# Side-chain changes in a minibinder for a MarR family regulator

The target was a MarR family winged helix-turn-helix transcriptional regulator from Clostridium.

Target sequence: MCYSGGCAEKLISLFKSIQGCLKSISQEFELTVPEMMIMLELYENKTMSLNELSEKIEFPKSSVSRIVDGLVNREYVSRKIPAENRRMVNLSISTKCLKCIDVAGINDRFDDVVVGGLEPEKAERMISGLEELSSILNKDRK

Starting binder sequence: SERLRRIKRRLREEAERNLPPLAVDLIQSSLDLYVDDDVDQPFDEAGLRFFYNSTVRTYRAFAALAA

Predicted complex (target, then binder):
């Protein structure tokens, strides 16, 4: 029973294990963890404003803006300003990057690490447990 | 980069003065996750402090579950 003072230690250990996984996968794709998170969001959503991106990944807008500047300079991300609204800046994965980096493959690596090799029923139970834990933890963040 | 390493060291020292060892370890792990020592990244001290504060909140949430 983990309530003999072990619950917090187990949650911290799990959190550090997740961090290690993120780092290992990001290194496989030669990205920093923040760069990887940004590119995955842009890949999944096709195009996003800076505000939408910052809110989704829950990083300060100024930090996201600076990381995006770097990705634009490396030609991994494209920045477009619609002619009808010059205050709106749309971000997307650059066409050049889509040919050079397997961004979809990053998600495949996460799936492989987390549920790879598990029977579908066990994978489903594990994901359901993670969703319930996430809900409990998010309730206390507000 | 040497600038980012100095900021991380300063924040760890602050954590060591004010927080339990397990929280200090978690803060170091989180800073190392987001900020590579060998890459010049566009974070400033305010950005790294955001990660520090977020990690402290996470630690406290975990500790509250144990109570």
């Amino acid at each position: 029973m983990c309530y003999s003072g072990g619950c917090a230690e187990k949650l911290i250990s799990l959190f550090k294990s997740i961090q290690g996984c993120l780092k290992s996968i990001s290194q496989e794709f030669e990205l920093t963890v923040p760069e990887m998170m940004i590119m995955l969001e842009l890949y999944e959503n096709k195009t996003m404003s800076l505000n939408e991106l910052s809110e989704k990944i829950e990083f300060p807008k100024s930090s996201v803006s600076r990381i995006v500047d770097g990705l634009v300079n490396r030609e991994y991300v494209s920045r477009k300003i619609p002619a009808e609204n010059r205050r709106m800046v749309n971000l997307s994965i650059s066409t050049k990057c889509l040919k050079c980096i397997d961004v979809a493959g990053i998600n495949d690596r996460f799936d492989d690490v987390v549920v790879g090799g598990l029977e579908p029923e066990k994978a489903e139970r594990m994901i359901s447990g993670l969703e319930e834990l996430s809900s409990i933890l998010n309730k206390d963040r507000k | 980069s040497e600038r980012l390493r100095r900021i991380k060291r300063r924040l760890r020292e602050e954590a060591e003065r004010n927080l339990p060892p397990l929280a200090v370890d978690l803060i170091q792990s989180s800073l190392d996750l987001y900020v590579d020592d060998d890459v010049d990244q566009p974070f400033d001290e305010a950005g790294l402090r955001f990660f520090y504060n977020s990690t402290v909140r996470t630690y406290r949430a975990f500790a509250a579950l144990a109570a």

All structures and binding effects described here were predicted by computation, and none was measured in a laboratory.

## The tip of helix 3 and the face of helix 2

The binder was first modified through L65A, and its predicted affinity held steady. L65, near the end of binder helix 3, only grazed target L11 and L137, and alanine grazed these and D140. The leucine apparently had little grip to lose. The starting design remained the parent sequence.

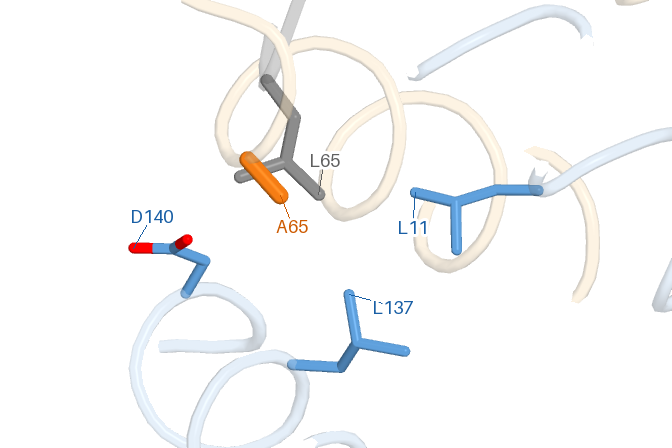
L65A beside target L11, L137 and D140, with the old side chain in gray, the new one in orange and target residues in blue. Dashes in these pictures mark polar contacts in a single prediction; the description keeps to bonds found in a majority of the models.

Judged against the parent sequence, the S30T variant had a firmer predicted hold and replaced it. Serine and threonine both hydrogen-bonded to target Q19 from binder helix 2. Threonine's extra methyl group may have steadied that bond, and binder L65 now packed against target I136 and L137, but the local contacts offered no clear explanation.

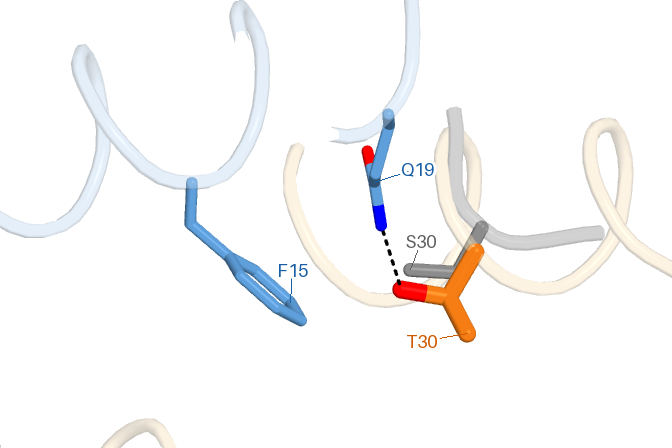
S30T with target F15 and Q19.

For predicted binding, Y34L+A63M was favorable, and both changes were carried forward. On binder helix 2, tyrosine had lain against target V33, P34 and F59, whereas leucine packed only on P34. On helix 3, methionine rested against target A8, which alanine had scarcely reached. The longer nonpolar side chain may have helped, but neither change was tested alone.

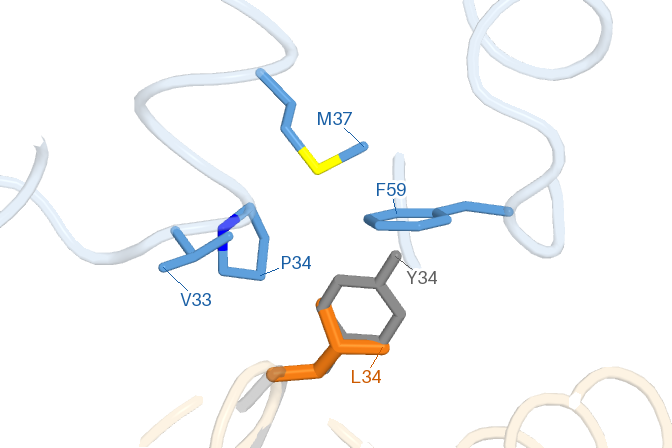
Y34L with target V33, P34, M37 and F59.

Through L33G+F50M+F51L, modelled affinity fell sharply, and the variant was dropped. Binder L33 had nestled among target Q19, L22, K23 and V33, while glycine only brushed K23 and V33. On helix 3, position 50 lost target E58 and position 51 lost P60. The binder loop also lost its salt bridges to target K23 and R66. Lost packing and glycine's tendency to destabilize helices were both plausible causes.

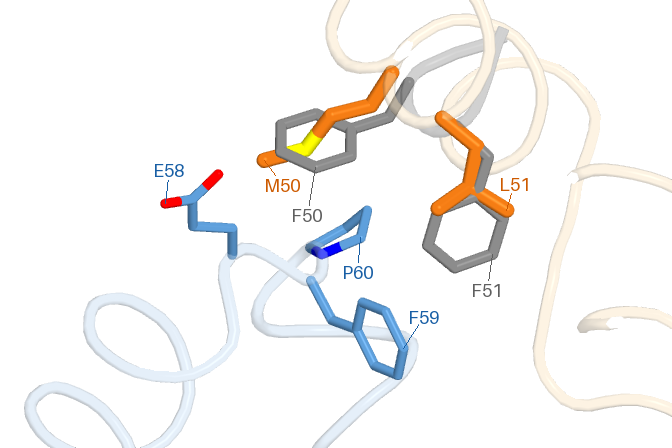
F50M+F51L with target E58, F59 and P60.

Compared with the parent sequence, the L33F variant was predicted to hold more firmly, and it became the new parent. Phenylalanine kept the packing on target Q19, L22 and V33 but gave up K23, which gained a hydrogen bond involving the backbone with binder D32. The broad ring probably filled this partly hydrophobic site better than leucine had.

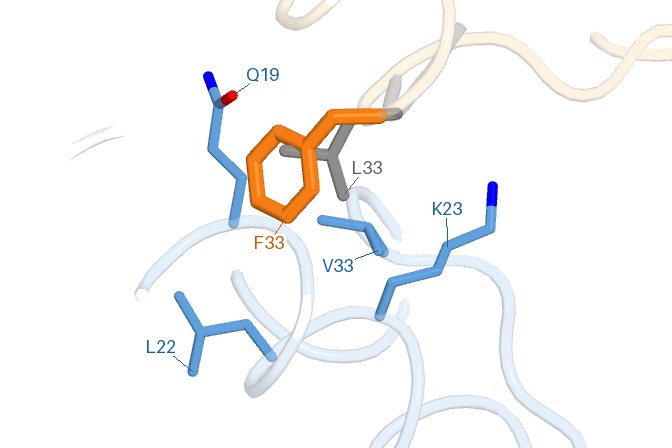
L33F with target Q19, L22, K23 and V33.

## Helix 3 at the target loop, and helix 2 at the target helices

The computed effect of G47V+S54R+T55A was favorable, so all three helix 3 changes entered the parent sequence. Valine packed against target S63, which glycine had hardly touched. Serine 54 had made no lasting contact, but arginine reached the backbone of target I57 and E58, a natural pairing for a long hydrogen-bond donor. Position 55 stayed clear of the target. The new contacts may have outweighed a lost salt bridge between binder D25 and target K16, though no single change could be credited.

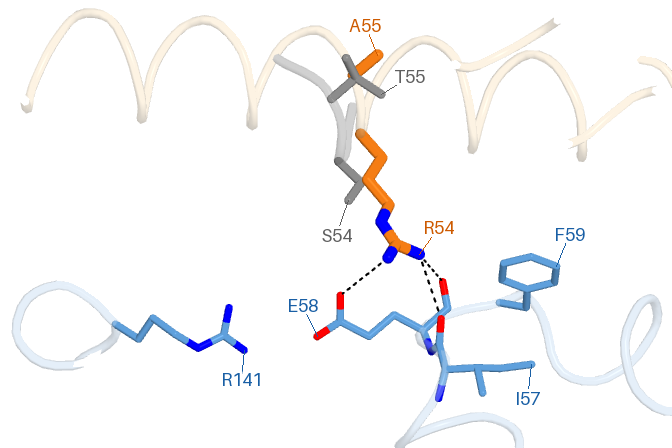
S54R+T55A with target I57, E58, F59 and R141.

With F50H+L65A, expected affinity stayed level, and the parent sequence was kept. Binder F50 had covered target E58, F59 and P60. Histidine retained P60 and hydrogen-bonded to the E58 backbone, while alanine 65 loosened the contact with target L137. Neither position appeared to depend on a large hydrophobic side chain.

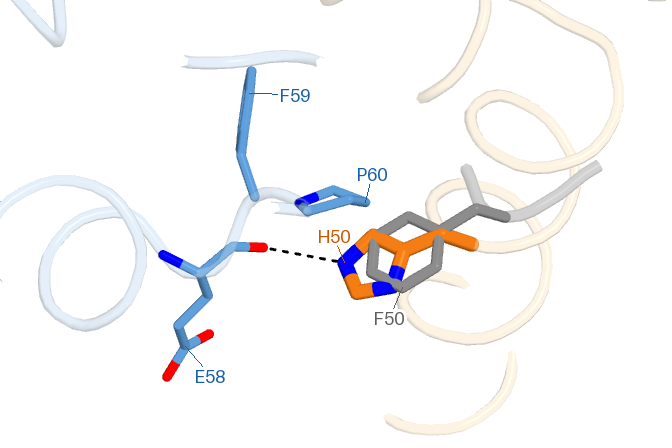
F50H with target E58, F59 and P60.

Next to the parent sequence, the L22E+F33E variant had a far looser predicted hold and was discarded. On binder helix 2, position 22 lost its packing on target E9 and I12. Glutamate 33 left target L22 and V33 and lay against Q19, G20 and K23. A carboxylate is costly to bury, which may explain its retreat from the hydrophobic residues, but this variant alone could not apportion the loss.

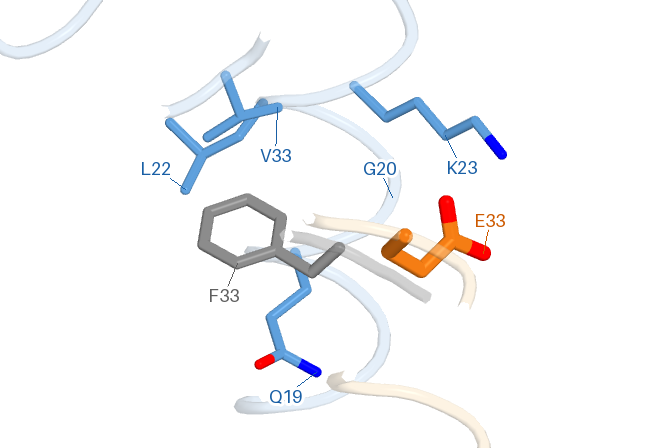
F33E with target Q19, G20, L22, K23 and V33.

In the model, L22F+F50L+A66S had no appreciable effect on binding and was not adopted. Binder F22 packed on target E9 and I12 just as leucine had. Leucine 50 kept only target P60, and serine 66, at the tip of helix 3, kept A8 but lost C7. These contacts seemed to matter little, although opposing effects could have cancelled.

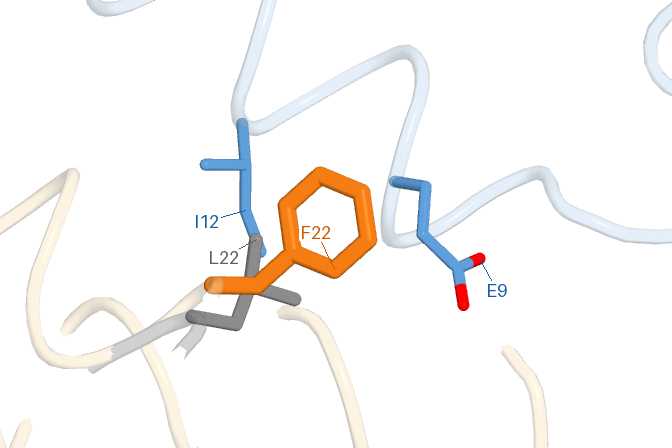
L22F with target E9 and I12.

## The binder loop and its flanking helices

When P42A altered the loop between binder helices 2 and 3, predicted affinity fell, and proline was retained. It had packed against target R66 and I67. Alanine kept I67 and made a backbone hydrogen bond with S63, but lost R66. Nearby, binder V39 and Q41 left target T32, and binder F43 left P34. Proline's rigid ring probably held the loop in a shape that supported those contacts.

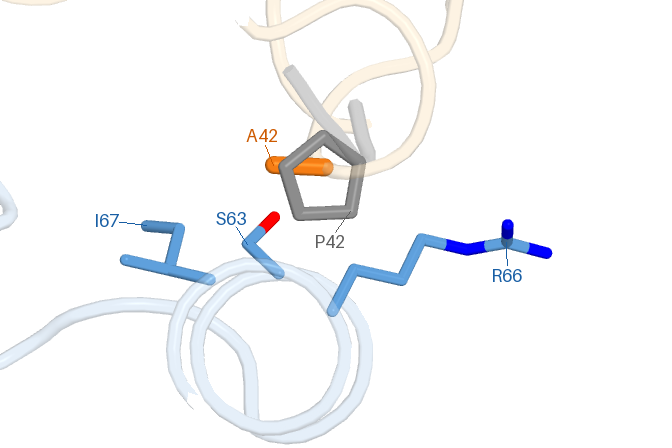
P42A with target S63, R66 and I67, the old binder laid onto the new pose.

Against the parent sequence, the L34M variant's modelled hold was neither firmer nor looser, so leucine stayed. In this background both side chains reached from binder helix 2 to target F59, suggesting that either medium-sized hydrophobic residue suited the aromatic ring.

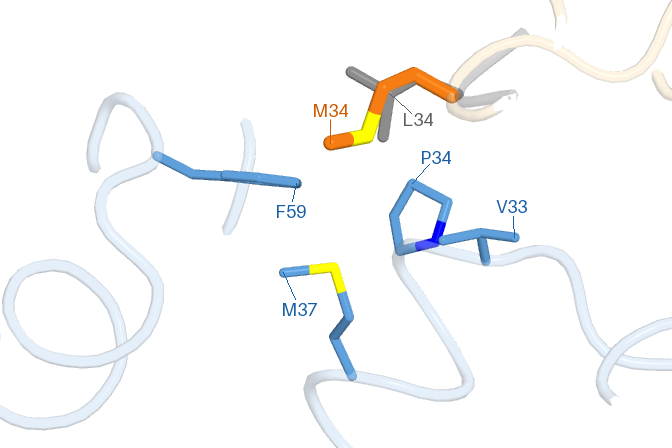
L34M with target V33, P34, M37 and F59.

L65A, applied alone to the current parent sequence, was neutral for predicted binding and was set aside. Binder L65 now packed on target L137, which alanine only skimmed. Even this closer contact apparently contributed little.

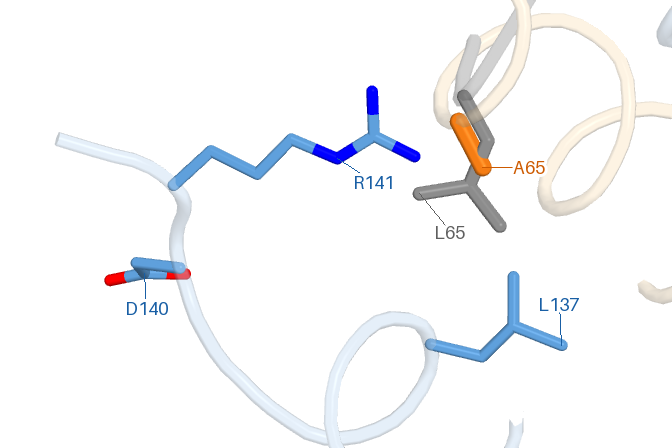
L65A with target L137, D140 and R141.

The changes F51K+R54P modified binder helix 3, and computed affinity dropped steeply, leaving the parent sequence in place. Proline made no stable contact, giving up arginine's hydrogen bonds to the backbone of target I57 and E58. Lysine 51 took over those bonds and still lay against target F59, so the contacts explained little. Proline may have distorted the helix, and lysine may have been a poor substitute for an aromatic ring.

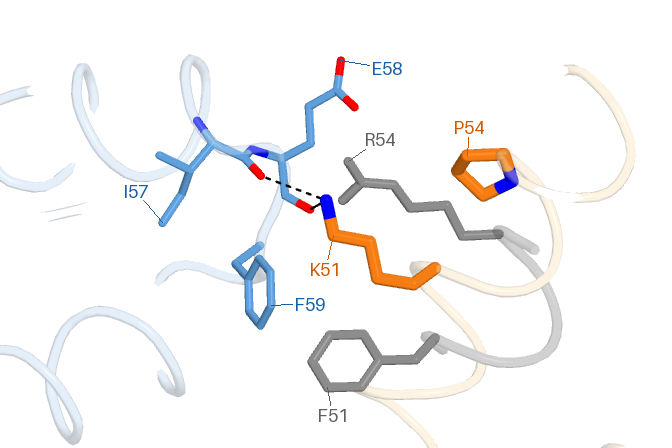
F51K+R54P with target I57, E58 and F59.

Relative to the parent sequence, the T30I+F43L+D44K variant was predicted to hold far more loosely and was rejected. It could not be placed reliably on the target, so its contacts were unknown. In the parent, binder T30 hydrogen-bonded to target Q19, which an isoleucine side chain cannot do. Loop residue F43 packed among target P34, S63 and I67, a space leucine might underfill. D44 lay just within reach of target R66, which could repel lysine. Any of these might have contributed.

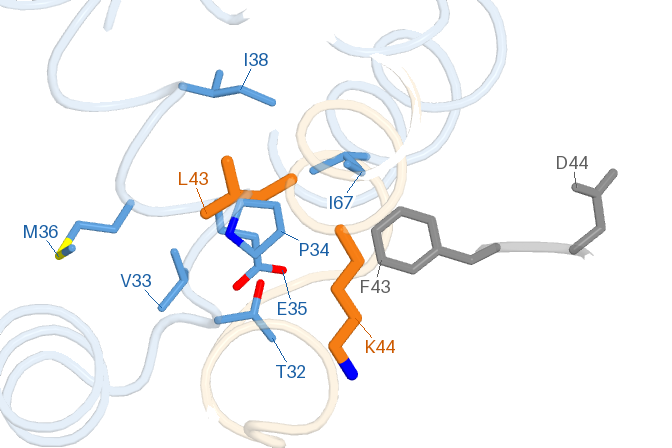
F43L+D44K with target residues including T32, P34, E35 and I67, the variant laid onto the earlier design's pose.

## Binder positions facing target I12 and F59

L22E by itself had essentially no effect on predicted binding, and the parent sequence stood. The glutamate gave up leucine's packing on target E9 and I12 and sat near the like charge of E9, perhaps tolerated because solvent could reach it. This pointed to F33E as the likelier cause of the large loss with L22E+F33E.

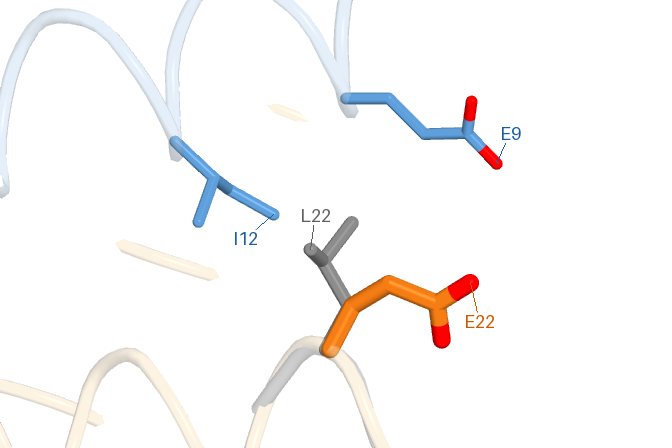
L22E with target E9 and I12.

Through L22N+F51A, expected affinity declined, and neither change was kept. Binder N22 still packed on target I12, though no longer on E9, while alanine 51 lost phenylalanine's contact with target F59. Since position 22 had accepted even glutamate, removal of the aromatic ring at 51 was the more probable cause.

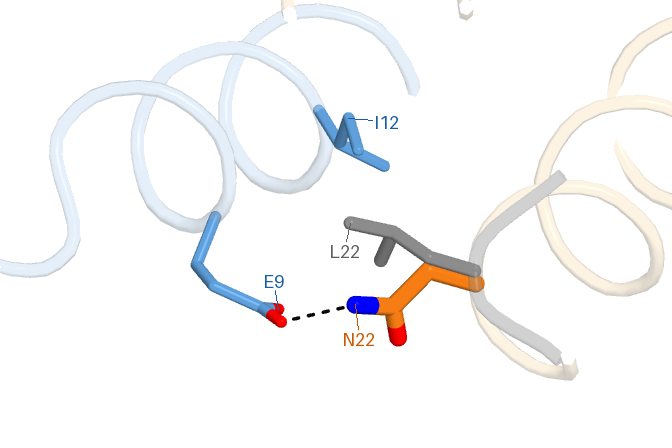
L22N with target E9 and I12.

Judged against the parent sequence, the F50E variant's predicted hold was about the same, and phenylalanine stayed. Glutamate kept none of the packing on target E58, F59 and P60. As the histidine and leucine variants had suggested, binder position 50 seemed to contribute less than its contacts implied.

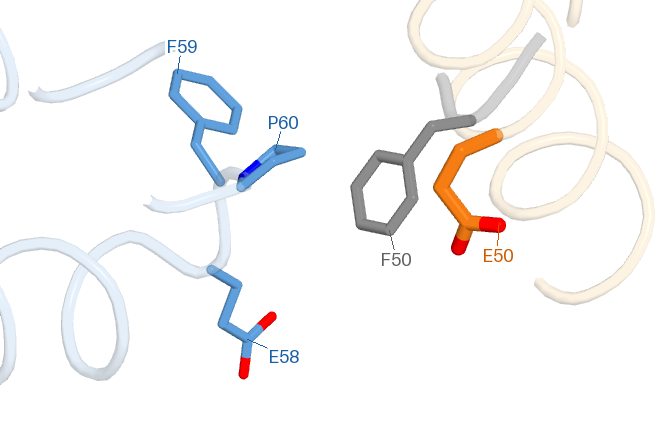
F50E with target E58, F59 and P60.

## The resulting interface

The best design carried S30T, L33F, Y34L, G47V, S54R, T55A and A63M. It was predicted to bind far better than the starting design, with a confidently modelled interface.

Best binder sequence: SERLRRIKRRLREEAERNLPPLAVDLIQSTLDFLVDDDVDQPFDEAVLRFFYNRAVRTYRAFMALAA

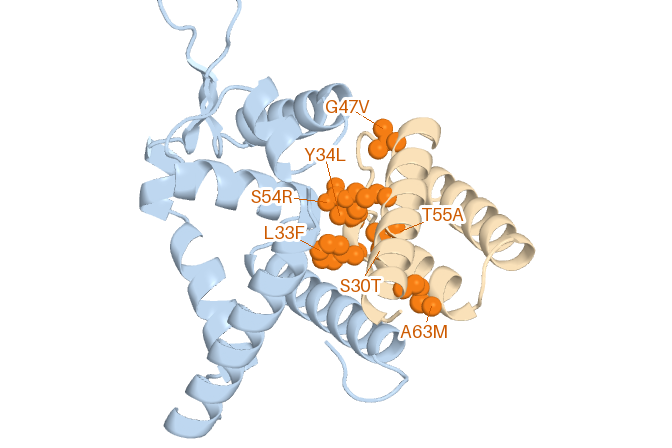
The whole final complex, with the target in pale blue, the binder in pale orange and side chains that differ from the start as orange spheres.

On binder helix 2, the predictions favored threonine at 30, hydrogen-bonded to target Q19, and phenylalanine at 33, against target Q19, L22 and V33. Leucine or methionine served at 34. In the binder loop they favored proline at 42, against target R66 and I67. Evidence from combined changes also supported phenylalanine at 43, valine at 47, phenylalanine at 51 against target F59, and arginine at 54 for the backbone of target I57 and E58.

Binder L26, T58, Y59 and F62 covered the hydrophobic patch formed by target L11, I12 and F15, but were never varied. Positions 22, 50 and 65 touched the target yet tolerated very different side chains.

The predictions argued against replacing binder P42. With less certainty, because these changes came in combinations, they also disfavored glycine or glutamate at 33, a nonaromatic residue at 51, proline at 54, and removing the hydroxyl at 30 while shrinking F43 and placing a positive charge near target R66.